Biochemist: The target is a Sel1 repeat family protein from Gammaproteobacteria.

Target sequence: MSAADEMTLRSGVNAFESKQFATAMQLLSPLAEQGNAEAQYRVAIMHQNGLIGSADLQRAATMMQRAADQNHPLAQHGIGFMYMEGEGVRQDITQAIEWFEKAATQGLTGSLTTLGMIYQEGKGVPIDEAKAKAYYQQAGFEM

Starting minibinder: MDEDEEEEKEEEEEQLLYIYKIIQMIFDALIEILTKRIAENGNDPVDKAKLRLVIKARYEFDQLFEIMRFPR

The predicted pose of the binder on its target:
């Protein structure tokens, strides 16, 4: 919101994109705590992948969730994936489906194909071939 | 000045984006092949495992591209 916060965000994103992850975390972490969705997503990536040390999946899920709550589409897909696999959160396929559907409404084809797989495989839900086919067709597959 | 270096950096970034799109299309094509095989072959557990691995790899590739973007 402030000009100083905007400059800090830009510098933190530039540091992240330059693979200066320790600097990126120092710049982005306070903004993430203040609710900046882009900062939250990038902090989540750094924790999820251990870019500043060992991975911290619980913090990654916390930050991914906060960004997803603000309609960040990559974070919605990311938290969906974390719920599906039980990474940083207790596995919860119902939550995963809900987050993948939100990301899918924002055009993420990867979320549609993941939803298709969930119902085709019956991962935590009964197999539903018609639902799986519908999601795959929305992703552009010829089924 | 460094106009030539900046121009080369922009060209490299455009090539990286293009390569990223091609790789995404390859993942999507492979996913489509596997979904069709599963539909035709009655939920073969090996095909299901392949599909799960490819979808996970696609997700990890998207994260890798995000991390690799904007080299200096």
């Amino acid at each position: 919101m402030s000009a100083a916060d905007e400059m800090t965000l830009r510098s933190g994103v530039n540091a992240f994109e330059s693979k200066q992850f320790a600097t990126a975390m120092q710049l982005l972490s306070p903004l993430a705590e203040q609710g900046n969705a882009e900062a939250q997503y990038r902090v989540a990536i750094m924790h999820q992948n251990g870019l500043i040390g060992s991975a911290d999946l619980q913090r990654a899920a916390t930050m991914m969730q906060r960004a997803a709550d603000q309609n960040h589409p990559l974070a919605q897909h990311g938290i969906g994936f974390m719920y599906m696999e039980g990474e940083g959160v207790r596995q919860d396929i119902t939550q995963a489906i809900e987050w993948f559907e939100k990301a899918a409404t924002q055009g993420l084809t990867g979320s549609l194909t993941t939803l298709g797989m969930i119902y085709q495989e019956g991962k935590g839900v009964p197999i539903d071939e018609a639902k799986a086919k519908a999601y795959y067709q929305q992703a552009g597959f010829e089924m | 000045m460094d106009e030539d270096e900046e121009e080369e950096k922009e060209e490299e970034e455009e090539q990286l984006l293009y390569i990223y799109k091609i790789i995404q299309m390859i993942f999507d094509a492979l996913i489509e092949i596997l979904t069709k095989r599963i539909a035709e072959n009655g939920n073969d557990p090996v095909d299901k495992a392949k599909l799960r691995l490819v979808i996970k790899a696609r997700y990890e590739f998207d994260q890798l591209f995000e991390i690799m973007r904007f080299p200096r």

Structural biologist: Every structure and effect here comes from computational prediction, not measurement.

Biochemist: The first mutant has Tyr59→Phe and Arg72→Gln. Binder Tyr59 hydrogen-bonds to target Gln48 and rests against His77, Gly78 and Phe81; binder Arg72 bonds to target Ser18. How does the interaction change?

Structural biologist: It is predicted to be greatly diminished, with no reliable bound arrangement. Losing the tyrosine hydroxyl may matter, but either swap could be responsible.

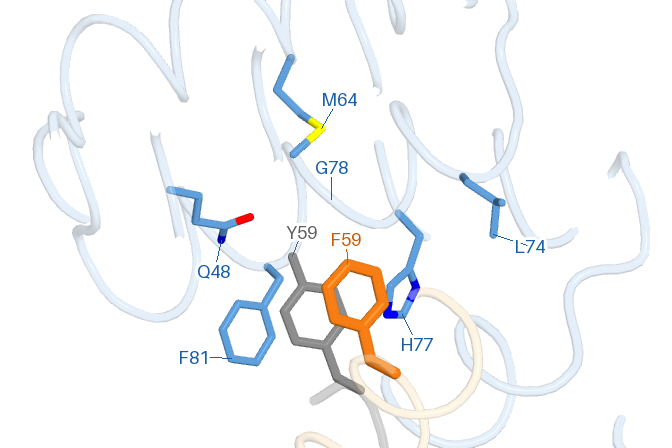
Tyr59→Phe, with the old side chain gray, the new one orange, and target residues including Gln48, His77 and Phe81 blue. Dashes in these pictures mark polar contacts in a single prediction; some don't hold up in repeat predictions, and the text doesn't count them.

Biochemist: Binder Ile31 leans on target Thr113 and Phe141. Does Ile31→Ala hurt?

Structural biologist: Yes, predicted binding suffers badly, and the binder's placement becomes uncertain. Alanine probably leaves too little nonpolar surface against this patch.

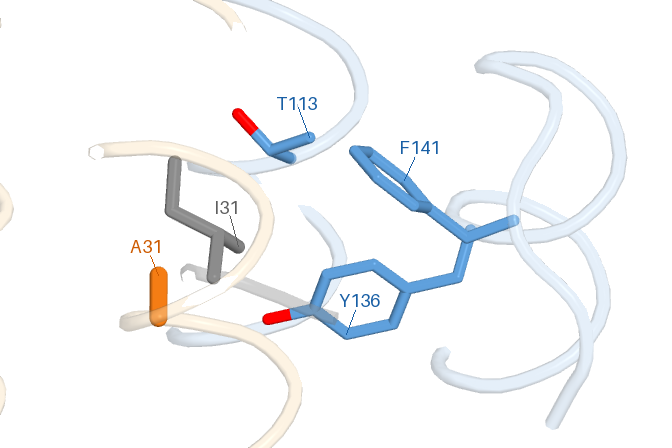
Ile31→Ala beside target Thr113, Tyr136 and Phe141.

Biochemist: What's the verdict on Asp28→Asn, Glu66→Ile and Phe70→Lys? Binder Asp28 grazes target Thr109 and Phe141, Glu66 forms a salt bridge with target Arg42, and Phe70 lies against target Glu17.

Structural biologist: Very favorable: modelled binding improves greatly, and this becomes the working design. Ile66 nestles against target Phe16 and Tyr41, while Asn28 and Lys70 make only glancing contacts. Binder Arg58 gains hydrogen bonds to target Gly110 and Thr113. The aromatic patch plausibly prefers a hydrophobic partner, though no swap is isolated.

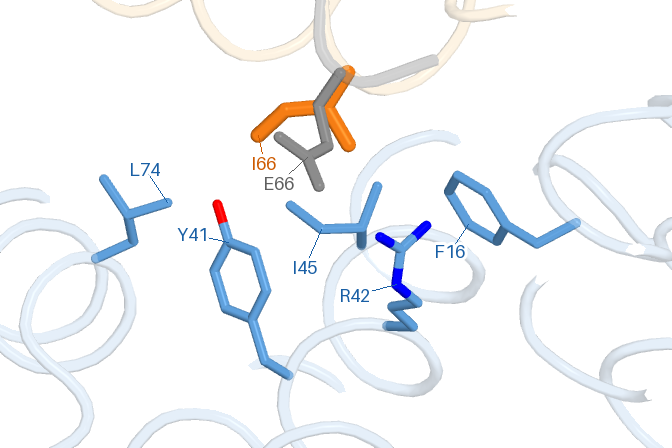
Glu66→Ile among target Phe16, Tyr41 and Arg42.

Biochemist: Binder Thr35 touches target Tyr136 and makes a backbone hydrogen bond to target Gln120. Tighter or looser after Thr35→Glu?

Structural biologist: Far looser, by prediction, with no dependable pose. A carboxylate probably sits poorly in these largely nonpolar surroundings.

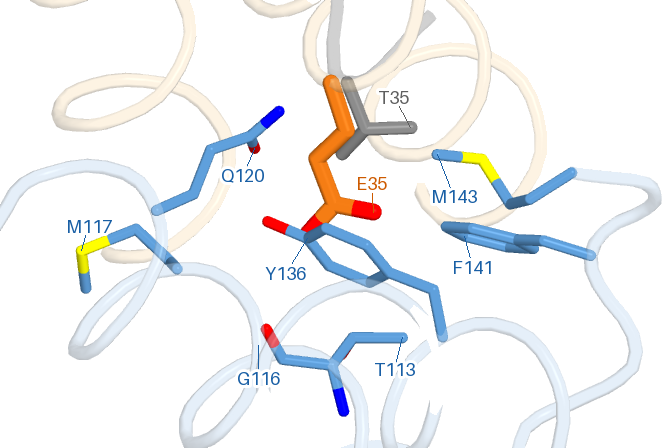
Thr35→Glu, laid onto the earlier design's pose, near target Gln120, Tyr136 and Phe141.

Biochemist: How do Arg58→Lys and Lys70→Tyr alter the interaction? Binder Arg58 hydrogen-bonds to the target's Thr113, Thr114 and Gly110 backbone; Lys70 brushes target Glu17 and Lys19.

Structural biologist: The computed interaction is much diminished. Lys58 holds no lasting contact, and Tyr70 only skims target Glu17. Lysine may be unable to reproduce arginine's spread of hydrogen bonds, although the tyrosine could contribute.

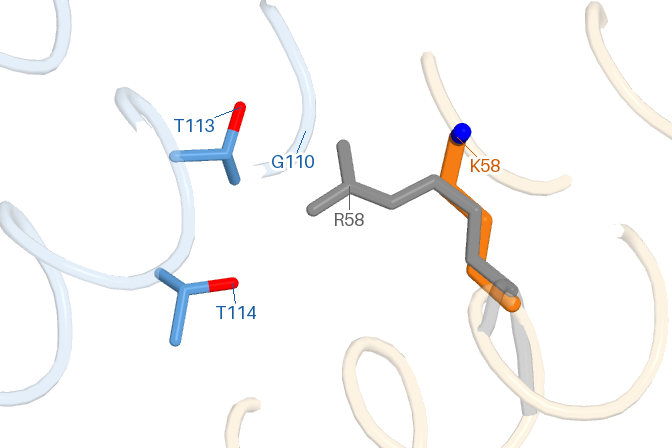
Arg58→Lys near target Gly110, Thr113 and Thr114.

Biochemist: Before I order Glu32→Thr with Ile67→Val, do they hurt? Binder Glu32 contacts target Phe141 and bonds to the Glu142 backbone. Binder Ile67 meets target Ile45, Asn49, Leu51 and, through its backbone, Lys19.

Structural biologist: Yes, binding is expected to suffer greatly. Thr32 hardly reaches target Phe141, and Val67 shifts to target Phe16. Both may be too short to keep the original contacts.

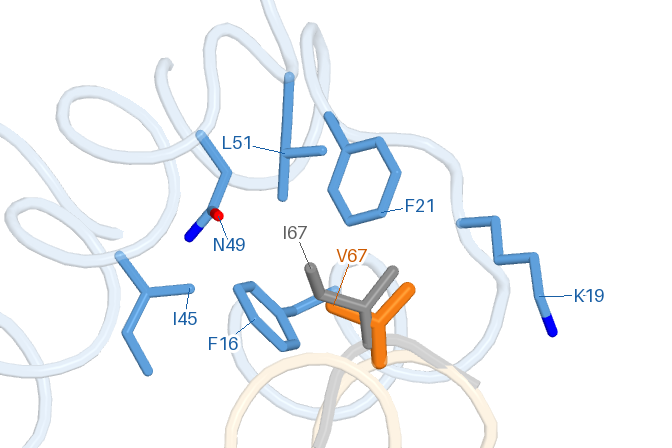
Ile67→Val among target Phe16, Ile45, Asn49 and Leu51.

Biochemist: Your verdict on Ile31→Leu, Ile38→Leu and Ile55→Arg? These isoleucines touch target Phe141, Gln120, and Thr114 plus Met117, respectively.

Structural biologist: Unfavorable, with far weaker predicted binding and no trustworthy pose. I suspect the charge introduced beside target Met117, but cannot exclude the leucines.

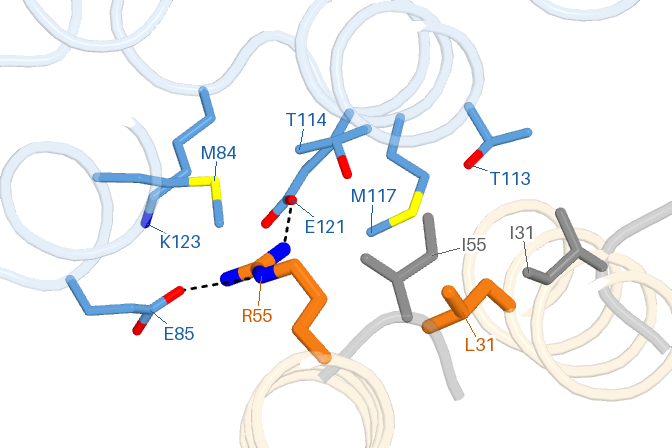
Ile55→Arg and Ile31→Leu with target Thr113, Thr114 and Met117.

Biochemist: Tighter or looser with Tyr59→Met alone, replacing the ring beside target Gln48, His77, Gly78 and Phe81?

Structural biologist: Much looser in the model, which cannot place the binder with confidence. A flexible chain apparently cannot replace that flat ring and its hydroxyl.

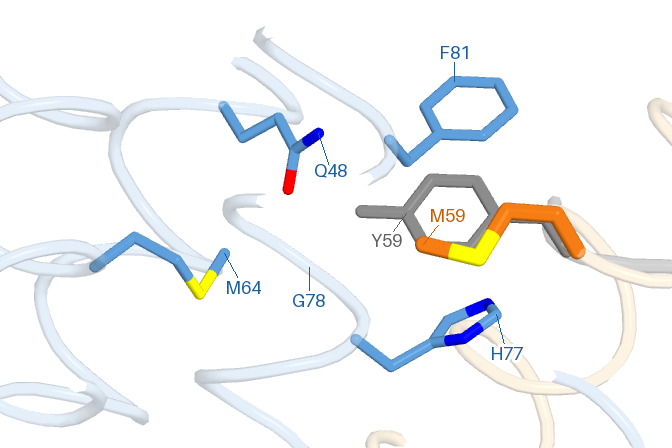
Tyr59→Met beside target Gln48, His77 and Phe81.

Biochemist: Binder Lys70, in the tail, only brushes target Glu17 and Lys19. What does Lys70→Ser do to the interaction?

Structural biologist: It is predicted to be enhanced, so Ser70 joins the working design. Serine just grazes target Glu17. Elsewhere, binder Lys48 gains a hydrogen bond to the target's Gln120 backbone, and Arg52 a salt bridge with target Glu85. The local contacts don't explain the gain.

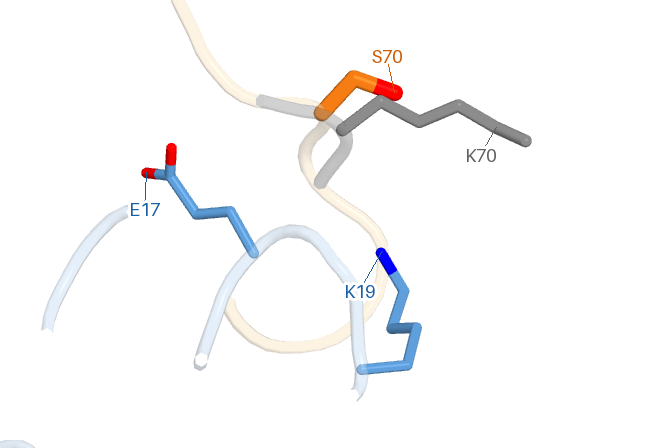
Lys70→Ser near target Glu17 and Lys19.

Biochemist: Would Leu51→Lys, Tyr59→Trp and Met68→Ile hurt? Binder Leu51 covers target Met117, Tyr59 occupies its site by target Phe81, and Met68's backbone bonds to target Lys19.

Structural biologist: Yes, modelled binding suffers severely, with no convincing complex. Lysine may spoil a hydrophobic contact and tryptophan may be too bulky, but their effects aren't separable.

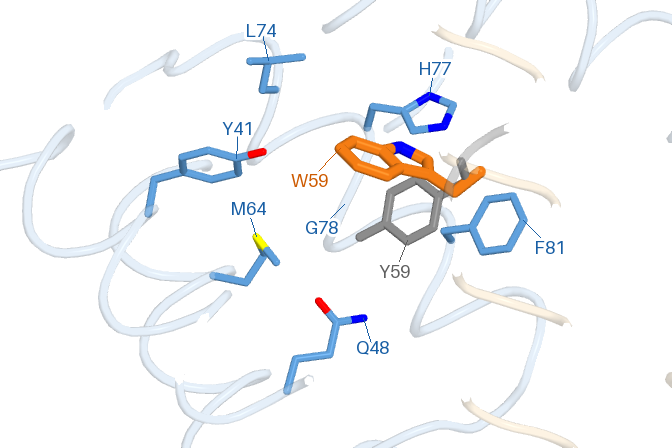
Tyr59→Trp among target Gln48, His77, Gly78 and Phe81.

Biochemist: And the verdict on Tyr59→Thr, giving up the side chain that spans target Gln48 and Phe81?

Structural biologist: Unfavorable: computed binding is far weaker. Thr59 hydrogen-bonds to target His77 and still touches Phe81, but misses Gln48 and Gly78. It seems too small to fill the site.

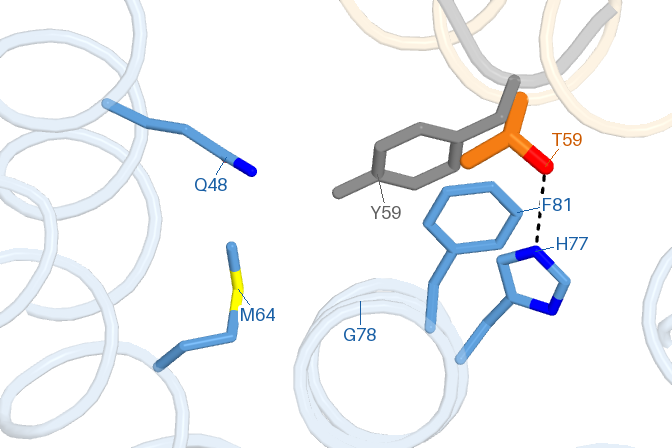
Tyr59→Thr beside target Gln48, His77 and Phe81.

Biochemist: Tighter or looser after Thr35→Ile, Asn43→Thr and Tyr59→Ile? Binder Thr35 meets target Gln120 and Tyr136, Asn43 skims target Gln120 and Glu129, and Tyr59 lies against target His77 and Phe81.

Structural biologist: Far looser in the prediction, with the pose unresolved. Given the single swaps at position 59, losing tyrosine could suffice, so we learn little about the other two.

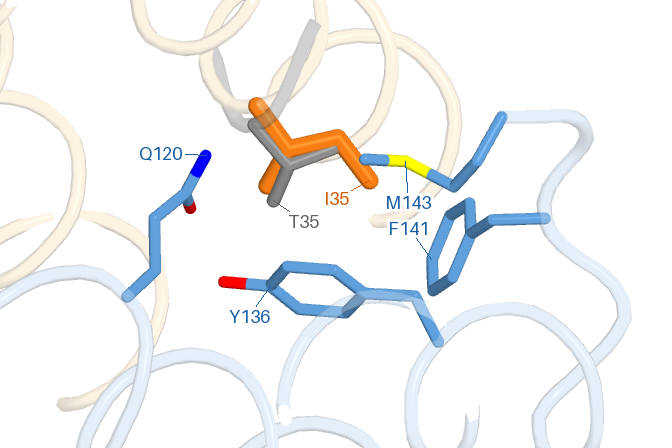
Thr35→Ile near target Gln120, Tyr136, Phe141 and Met143.

Biochemist: How do Arg52→Leu, Lys56→Arg and Pro71→Asp affect the interaction? Binder Arg52 pairs with target Glu85 and Glu121 and touches Met117; binder Lys56 and Pro71 contact target Phe81 and Glu17, respectively.

Structural biologist: It is sharply diminished in the model. Leu52 keeps only target Met117, and Asp71 puts like charge near target Glu17. Those changes may outweigh Arg56's salt bridges with target Glu85 and Glu87.

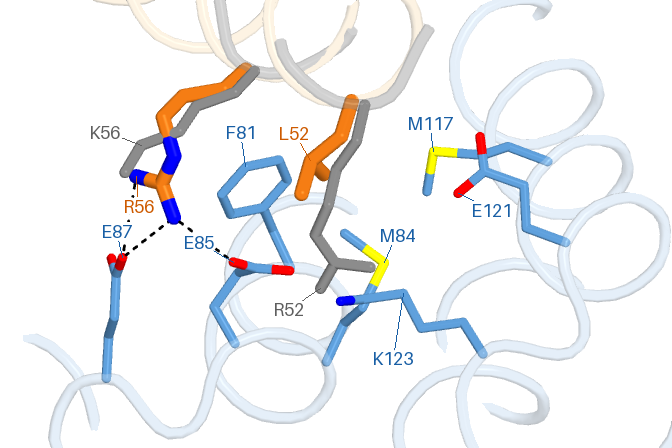
Arg52→Leu and Lys56→Arg with target Phe81, Glu85, Glu87 and Glu121.

Biochemist: Is there harm in Glu32→Lys, Arg58→Val and Arg69→Glu? Binder Glu32 hydrogen-bonds to target Glu142, Arg58 to target Gly110 and Thr113, and Arg69's backbone to target Lys19.

Structural biologist: Yes, expected binding drops steeply, and no clear pose emerges. Two charge reversals and the loss of Arg58's hydrogen bonds are all possible causes.

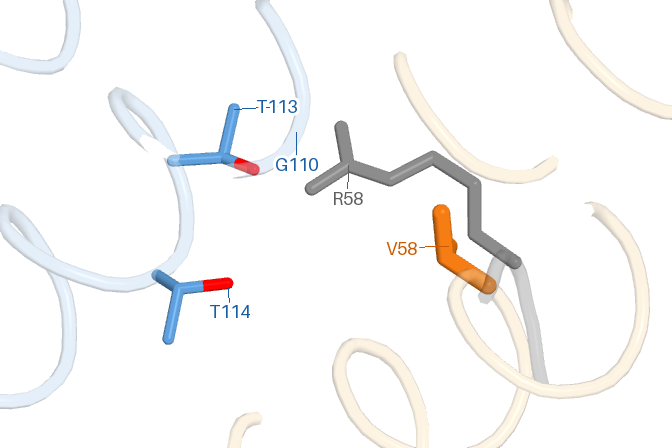
Arg58→Val beside target Gly110, Thr113 and Thr114.

Biochemist: What's the verdict on Glu32→Gln with Thr35→Ile? Binder Glu32 sits by target Phe141 and Glu142, and Thr35 by target Gln120 and Tyr136.

Structural biologist: Favorable: predicted binding improves, and both enter the working design. Gln32 keeps the bond to the target's Glu142 backbone, while Ile35 adds contacts with target Phe141 and Met143. Less charge repulsion and fuller hydrophobic packing could both help, even though binder Lys36 and Arg58 lose hydrogen bonds.

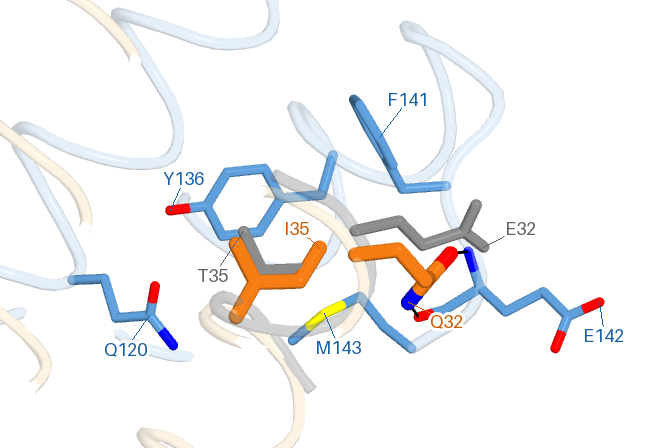
Thr35→Ile and Glu32→Gln against target Tyr136, Phe141, Glu142 and Met143.

Biochemist: Tighter or looser with Leu30→Met and Arg69→Lys? Binder Leu30 has no persistent target contact; Arg69's backbone bonds to target Lys19.

Structural biologist: Neither, really, as modelled, so the working design stays. Met30 remains out of contact, and Lys69 grazes target Glu17 and Lys19. That backbone bond appears dispensable.

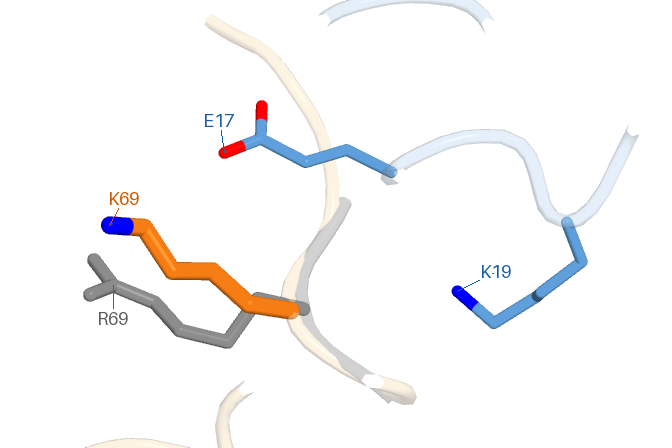
Arg69→Lys near target Glu17 and Lys19.

Biochemist: How do Ile31→Ala and Met68→Leu change the interaction? Binder Ile31 touches target Thr113 and Phe141; Met68's backbone bonds to target Lys19.

Structural biologist: It is predicted to be diminished. Leu68 preserves the bond, while Ala31 keeps target Phe141 but loses Thr113. Reduced packing is the likely cause, consistent with Ile31→Ala alone.

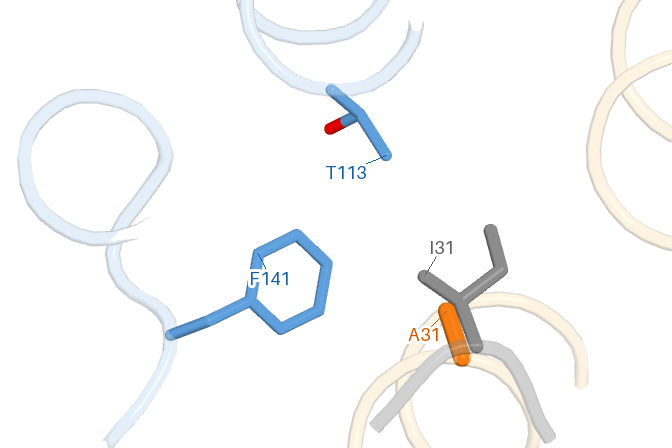
Ile31→Ala beside target Thr113 and Phe141.

Biochemist: Before I order Leu30→Met, Ile31→Ala and Ser70→Lys together, do they hurt? Binder Leu30 lacks a steady partner, Ile31 meets target Thr113 and Phe141, and Ser70 skims target Glu17.

Structural biologist: Yes, computed binding suffers. Ala31 again loses target Thr113, while Met30 and Lys70 add no contacts. Both the alanine and the returning lysine may cost something, judging from the single swaps.

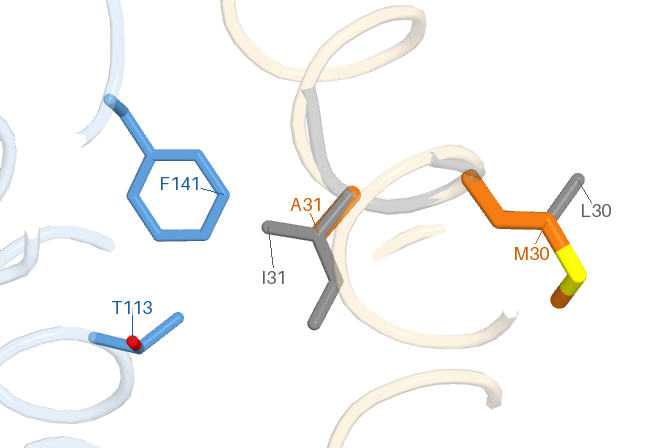
Ile31→Ala and Leu30→Met with target Thr113 and Phe141.

Biochemist: Your verdict on Ala49→Asp, Met68→Leu and Arg69→Lys? Binder Ala49 makes no stable target contact, and the other two bond to target Lys19 through their backbones.

Structural biologist: Neutral: predicted binding is essentially unchanged, and none is kept. Asp49 forms a salt bridge with target Lys123, Leu68 retains its bond, and Lys69 loses its own. The new bridge may be too exposed to add much.

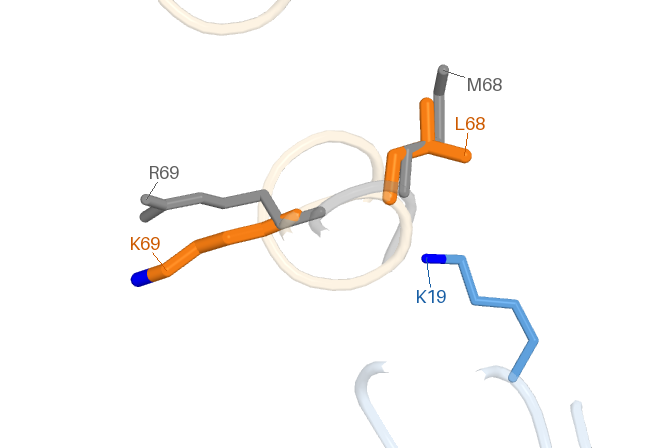
Arg69→Lys and Met68→Leu near target Lys19.

Biochemist: Which design comes out best overall?

Structural biologist: The one carrying Asp28→Asn, Glu32→Gln, Thr35→Ile, Glu66→Ile and Phe70→Ser. It has a confidently modelled interface and is predicted to bind far better than the start.

Its sequence: MDEDEEEEKEEEEEQLLYIYKIIQMIFNALIQILIKRIAENGNDPVDKAKLRLVIKARYEFDQLFIIMRSPR

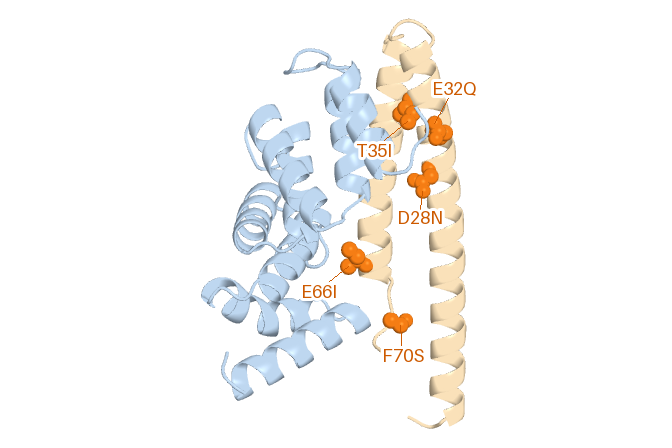
The final complex, with the target pale blue, the binder pale orange, and side chains that differ from the start as orange spheres.

Biochemist: So what does this target want from a binder?

Structural biologist: On the binder's first helix, the predictions favor isoleucines at 31 and 35 around target Phe141, alongside glutamine at 32 to bond with the target's Glu142 backbone.

On the second helix, they favor Tyr59 against target His77, Gly78 and Phe81. Every mutant replacing it fares far worse, although its hydrogen bond to target Gln48 is absent from the final model. Binder Leu51 and Ile55 cover target Met117, Ile66 meets target Phe16 and Tyr41, and Ile67 meets target Ile45 and Leu51. Arg52 complements target Glu85 and Glu121, and Arg58 looks worth keeping. Apart from Tyr59, the evidence on this helix comes from combined swaps.

Binder positions 30, 49, 68 and 69 tolerate the changes tried, and serine is preferred to lysine at 70. The predictions argue against shrinking Ile31, replacing Tyr59, or putting charge into the hydrophobic contacts at 35 and, less certainly, 51 and 55.